# Designing a nanobody against a DUF3997 domain-containing protein

The target is a DUF3997 domain-containing protein from Sphingobacteriaceae.

Target sequence: MKKLRLILVTFTFIISCTANEFERKNIIGDYYLTTTDGNKRDVYIDFKLESGDFIGVIPSTVFSVGHDDKYIIAKQHPFTYPSKVDTSITNYYILPIQKQTLSPELGLLGPLTFENFEAKRKKMGIVNILFENVKN

Starting nanobody, numbered sequentially along the chain: EVQLVESGGGVVQPGGSLRLSCAASGSEIKPFYMAWYRQAPGKQRELVALILRKGDTYSADSVKGRFTISRVNAKDTVYLQMNSLRPEDTALYYCYMFGKVGSRYLAYWGQGTLVTVSS

Structure prediction before any mutation:
Amino acid sequence: MKKLRLILVTFTFIISCTANEFERKNIIGDYYLTTTDGNKRDVYIDFKLESGDFIGVIPSTVFSVGHDDKYIIAKQHPFTYPSKVDTSITNYYILPIQKQTLSPELGLLGPLTFENFEAKRKKMGIVNILFENVKN
Amino acid sequence: EVQLVESGGGVVQPGGSLRLSCAASGSEIKPFYMAWYRQAPGKQRELVALILRKGDTYSADSVKGRFTISRVNAKDTVYLQMNSLRPEDTALYYCYMFGKVGSRYLAYWGQGTLVTVSS
């Protein structure tokens, strides 16, 4: 019983220290690529409120993004708890850029198939926005 | 499977009150921010109120002073107390949460509960 308590305390202390760190890279305006893990397996898009708090917009796992002055585009591999990330599926998103809002997701198109994404962005005149990979 | 189930909607007269509940199953709500949205017929869905993990709240201007969002993490439930209800509050009300599930950040929506304010 005493040996088991010591091991448990040590293990849980280490896990708790790593779970609370956020790393953010600005996309444009108040939108950010955010991760809590050094291998970037949980990247999502969030939005900075005027208060400085962050709320989520596009769920994990985002692996590629692009933008112009009006839109963000993103690629995402879906995850369904408790199953693993399915890297054979790519969801596409088109996100209108909002300013100073509580609804940063307003007008979000997605998840889209590749075919529907290409059709939508041709209709919207944004085929020139290029994707850049999230990884280093 | 993670699910959000709303309850507490119904028909109420102008000036009346209702309390909406949203119960989460398949996950605790503690790592999530939670929100209520509403959609009236023929209108876009709009945010009503938002509560962060720390308990900080935000409300749409149209409901300030009348609606209060709250959360009870021990019950995995978020509430919307609606007072001084008006006909323009008639809508389908949706629960929403965004946060960490396992090793990923995910978004979940409920299916909605109908609130009708009419005489």

All structures and binding effects described here are computed, not measured.

## CDR3 and its neighboring loops

Step 1. What do four CDR3 replacements do: F to W at position 98, R to L at 104, Y to R at 105 and L to Q at 106? Binder F98 rests on target Y44, G56, I58 and P59. R104 hydrogen-bonds to target R41 and T61, Y105 lies against T36, D42 and Y44, and L106 meets F79.

Prediction: The set is expected to help and becomes the current lead. W98 and Q106 keep their predecessors' partners. L104 loses the hydrogen bonds but still covers target F79 and V85, while R105 forms a salt bridge with D42. Moving the positive charge may suit that aspartate, though no replacement is tested alone.

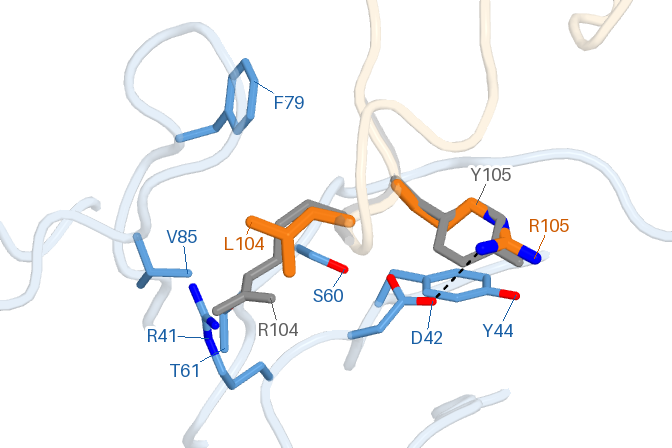
R to L at 104 and Y to R at 105 near target D42, Y44 and F79, with old side chains gray, new ones orange and target residues blue. Here and below, any dashes link polar atoms that lie close in one sampled model; the description keeps to bonds found in a majority of the models.

Step 2. How does the binder respond to Y to R at position 58 and V to A at 101? Y58 contacts target L49 and L102 and hydrogen-bonds to S51 and D53. V101 touches target F79, its backbone bonding to S83.

Prediction: The pair is predicted to be neutral, so the current lead stays. R58 gains a salt bridge with target D53 but leaves L49, and A101 only grazes the surface. Gains and losses may cancel.

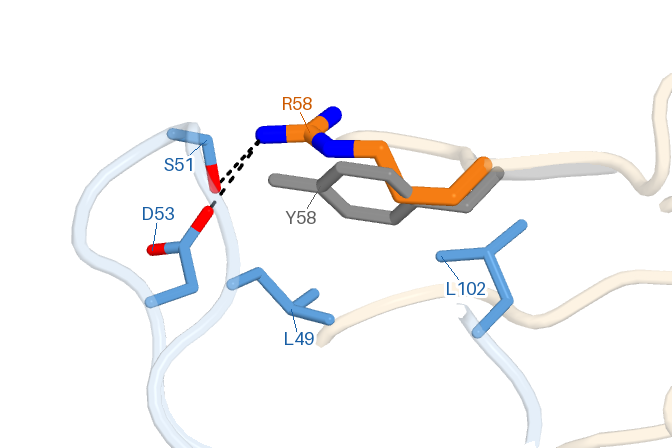
Y to R at 58 beside target L49, S51, D53 and L102.

Step 3. What about I to F at position 29 and A to P at 107? Binder I29 has no stable target contact, and A107 just brushes target P59.

Prediction: This design ranks higher and becomes the current lead. P107 settles against target P59, and its ring may stiffen CDR3. F29 still makes no lasting contact, but an indirect contribution cannot be excluded.

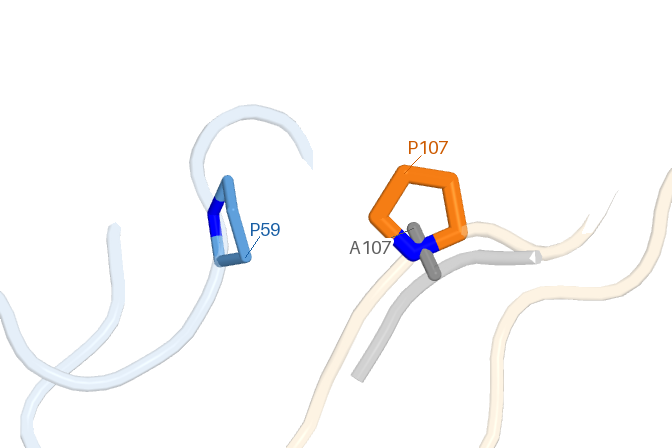
A to P at 107 beside target P59.

Step 4. Does Q to A at position 106 matter? The glutamine lies against target F79.

Prediction: Predicted affinity is about the same, and Q106 is retained. Alanine still reaches target F79, suggesting that a long side chain is unnecessary here.

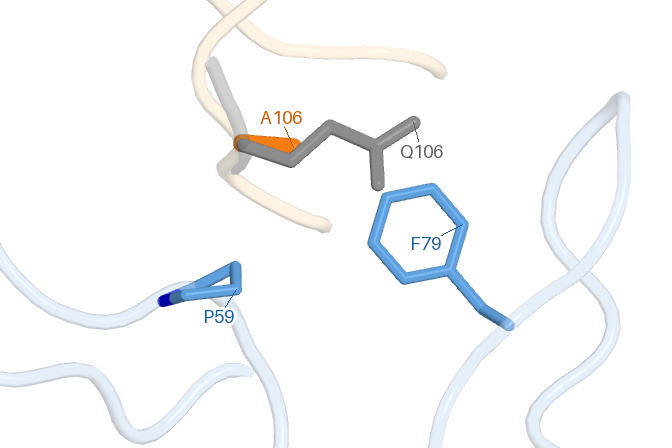
Q to A at 106 near target P59 and F79.

## CDR2 and target D53

Step 5. What follows from K to S at position 54 and D to K at 56? Binder K54 forms a salt bridge with target D53, while binder D56 sits close to that same negative charge.

Prediction: The calculation has no clear preference, and the current lead stands. K56 takes over the salt bridge as S54 loses contact. Removing the like-charge pairing brings no evident net benefit, and the contacts do not show why.

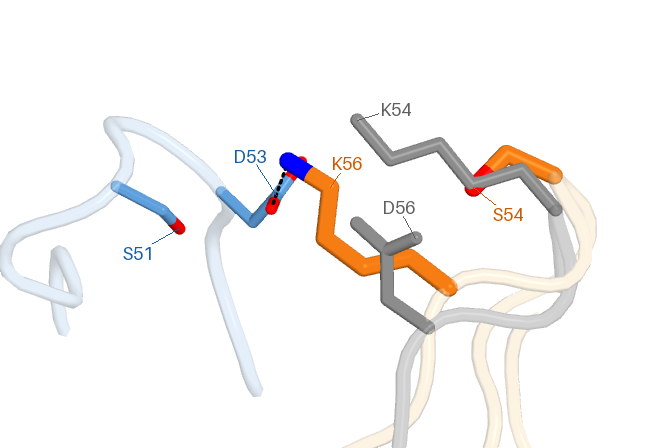
K to S at 54 and D to K at 56 near target S51 and D53.

## Around target D42, Y44 and F79

Step 6. How do E to T at position 28, K to I at 30, P to S at 31 and R to N at 105 fare together? Binder E28 skims target Y81 and P82, while K30 and P31 have no regular partners. R105 forms a salt bridge with target D42 and a hydrogen bond with Y44.

Prediction: The combination is expected to hurt and is dropped. N105 keeps the backbone pairing with target S60 but loses both side-chain bonds. The new CDR1 residues make little or no contact. The missing charge is a plausible cause, although CDR1 may also be disturbed.

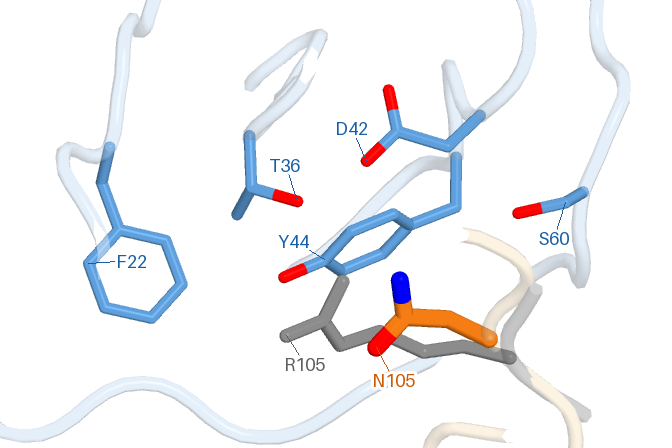
R to N at 105 near target D42, Y44 and S60.

Step 7. What happens with L to Y at position 50, L to Y at 104, R to I at 105 and Q to W at 106? Binder L50 hardly reaches target I55, L104 spans a patch including F79 and V85, R105 pairs with D42, and Q106 touches F79.

Prediction: Predicted affinity is much lower, so the current lead is kept. Y50 reaches target L49 and D53, Y104 stays on F79 and V85, and W106 spreads onto Q76 and P78. However, I105 cannot form the salt bridge, and the binder framework loses contacts with target L102 and E105. Lost charge and added bulk may both contribute.

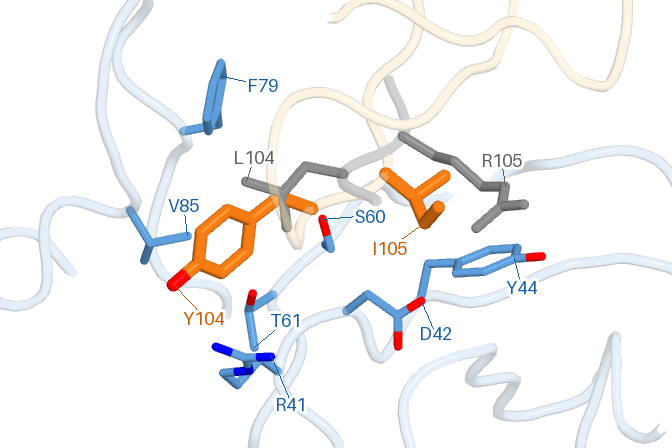
L to Y at 104 and R to I at 105 near target D42, Y44, F79 and V85.

Step 8. What is the effect of L to M at position 104 alone? The leucine contacts target D42, S60, F79, S83 and V85.

Prediction: The replacement is predicted to be neutral and is not adopted. Methionine covers the same patch plus target R41, so either nonpolar chain seems adequate.

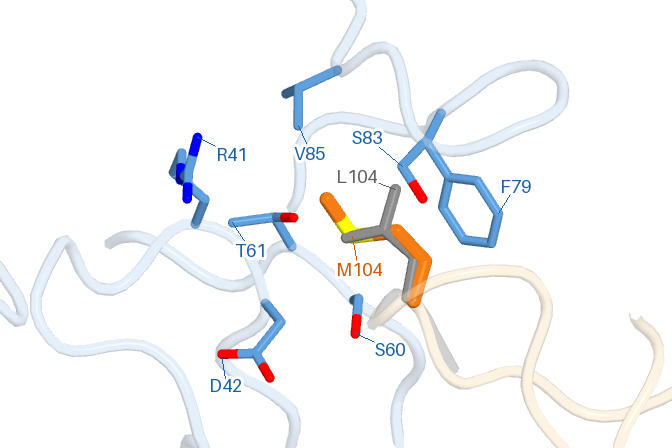
L to M at 104 among target R41, D42, F79 and V85.

Step 9. How about E to L at position 28? This CDR1 glutamate only skims target Y81 and P82.

Prediction: The design ranks about level with the current lead, which stays. Leucine is just as distant, probably too far out for its chemistry to matter.

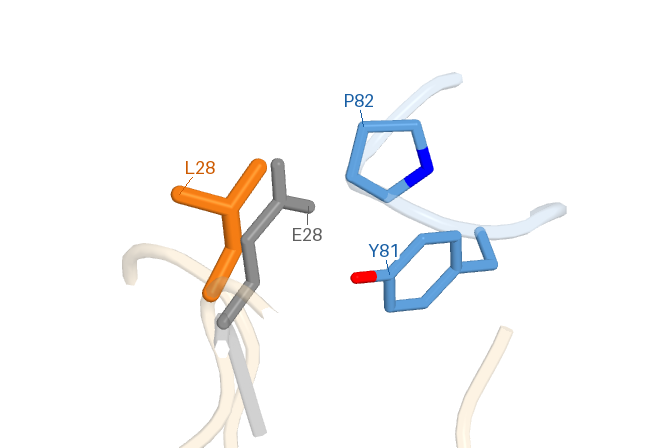
E to L at 28 near target Y81 and P82.

## The aromatic contacts

Step 10. What comes of Y to E at position 58 and W to Y at 98? Binder Y58 contacts target L49 and L102 and hydrogen-bonds to S51. W98 lies across target Y44 and the stretch from G56 to P59.

Prediction: The pair is strongly disfavored by the calculation and is discarded. No reliable binding arrangement emerges, so the new contacts are unknown. Glutamate might repel target D53, and tyrosine might put a hydroxyl into a largely nonpolar site, but neither can be singled out.

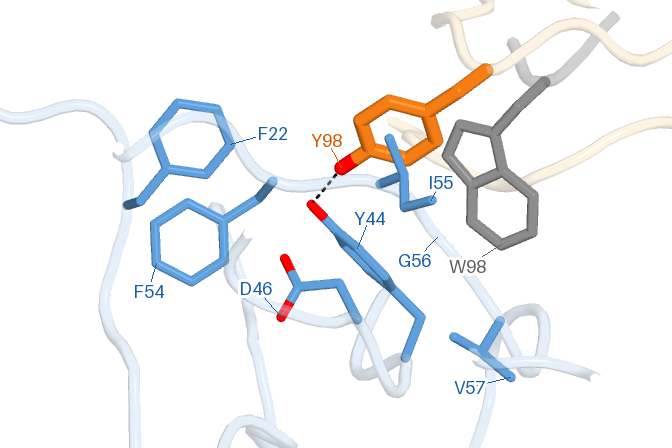
W to Y at 98 with target Y44, I55, G56 and V57.

## The CDR3 tip

Step 11. What does S to G at position 103 do? The serine rests against target D42.

Prediction: Glycine is favored by the calculation and enters the current lead. It scarcely touches target D42, which now gains a salt bridge with binder K100. Removing the side chain may let the loop bend into a better fit.

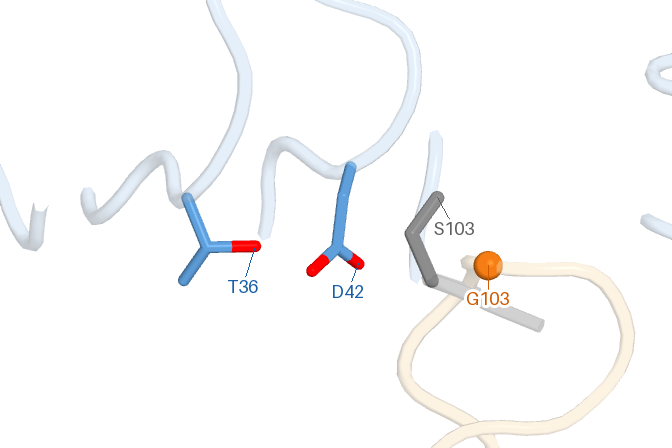
S to G at 103 near target T36 and D42.

Step 12. How do L to Y at position 104 and R to K at 105 compare? Binder L104 covers the patch around target F79 and V85, while R105 bonds to D42 and Y44.

Prediction: The pair is expected neither to help nor to hurt, leaving the current lead in place. Y104 covers similar ground, and K105 keeps the salt bridge while hydrogen-bonding to target T36. Tyrosine thus appears tolerable at 104, which points to the other replacements in step 7.

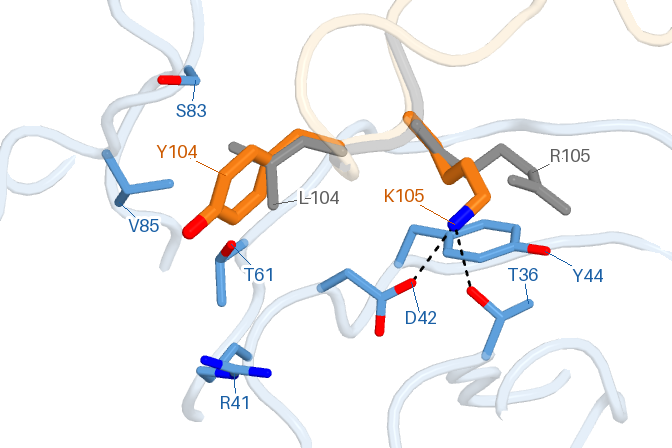
L to Y at 104 and R to K at 105 near target T36, D42, Y44 and V85.

Step 13. What results from S to G at position 59 and G to S at 103? Binder S59 lightly touches target L102, as G103 does D42.

Prediction: This design ranks lower and is set aside. G59 remains marginal, while S103 returns to target D42 and the salt bridge from binder K100 disappears. Given step 11, the serine is the likelier cause.

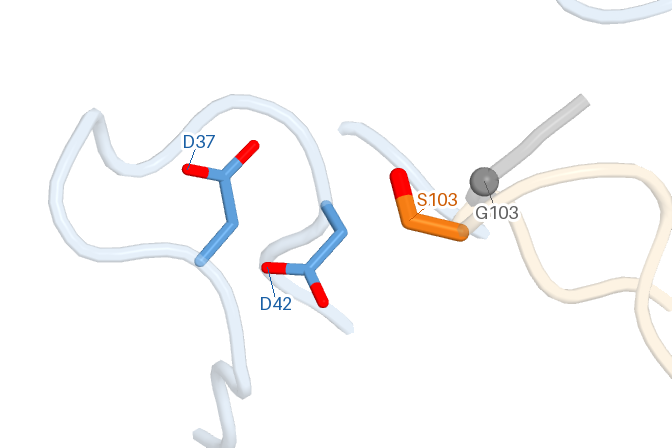
G to S at 103 near target D37 and D42.

## Around target I55 and E105

Step 14. What do Y to R at position 33 and L to F at 50 bring? Binder Y33 lies on target I55 and hydrogen-bonds to the G56 backbone. L50 only grazes I55.

Prediction: The pair is predicted to be beneficial and becomes the current lead. R33 stays on target I55 and adds a salt bridge with E105, while F50 contacts L49, I55 and L102. Charge pairing and fuller nonpolar packing could each help.

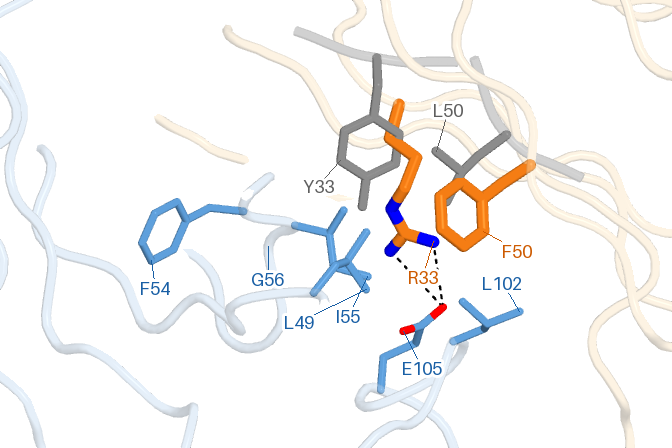
Y to R at 33 and L to F at 50 among target L49, I55, L102 and E105.

Step 15. What happens with R to Y at position 33 and G to K at 103? Binder R33 contacts target I55 and E105, and the G103 backbone hydrogen-bonds to target N39.

Prediction: The pair is predicted to be deleterious and is not kept. Y33 retains target I55 without the salt bridge, and K103 rests on D42 without the bond to N39. Either the lost charge or a less flexible loop could be responsible.

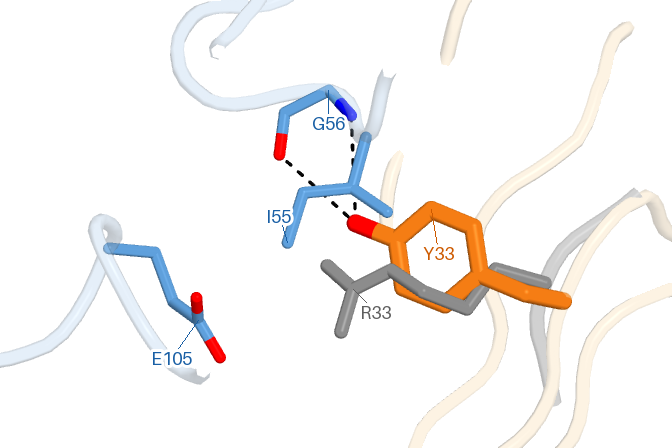
R to Y at 33 near target I55, G56 and E105.

## What this target wants

The best design comes from step 14 and carries the replacements of steps 1, 3, 11 and 14. It ranks far higher than the start, with a confidently predicted interface.

Final nanobody: EVQLVESGGGVVQPGGSLRLSCAASGSEFKPFRMAWYRQAPGKQRELVAFILRKGDTYSADSVKGRFTISRVNAKDTVYLQMNSLRPEDTALYYCYMWGKVGGLRQPYWGQGTLVTVSS

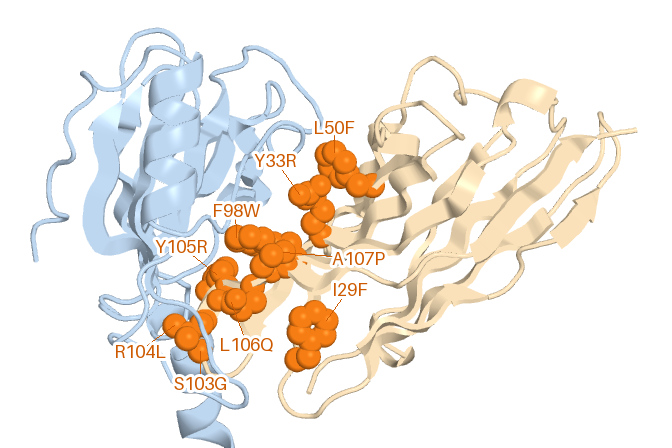
The final complex, with the target pale blue, the binder pale orange and side chains that differ from the start as orange spheres.

In CDR3, the predictions favor a positive side chain at binder position 105, R or K, facing target D42 while the backbone pairs with S60. They favor glycine at 103 and accept L, M or Y at 104, over target F79 and V85. W98 covers target Y44 and G56 to P59, with binder P107 alongside. Position 106 can be small.

Elsewhere, they favor binder R33 near target E105 together with F50 on the nonpolar patch of L49, I55 and L102. Binder Y58 shares that patch, and a lysine at 54 or 56 can pair with target D53. Position 28 seems to matter little.

The calculations argue against designs with an uncharged residue at 105, a side chain at 103, or E58 combined with Y98. Apart from glycine at 103, the predicted gains and losses come from grouped replacements, so individual contributions remain inferences.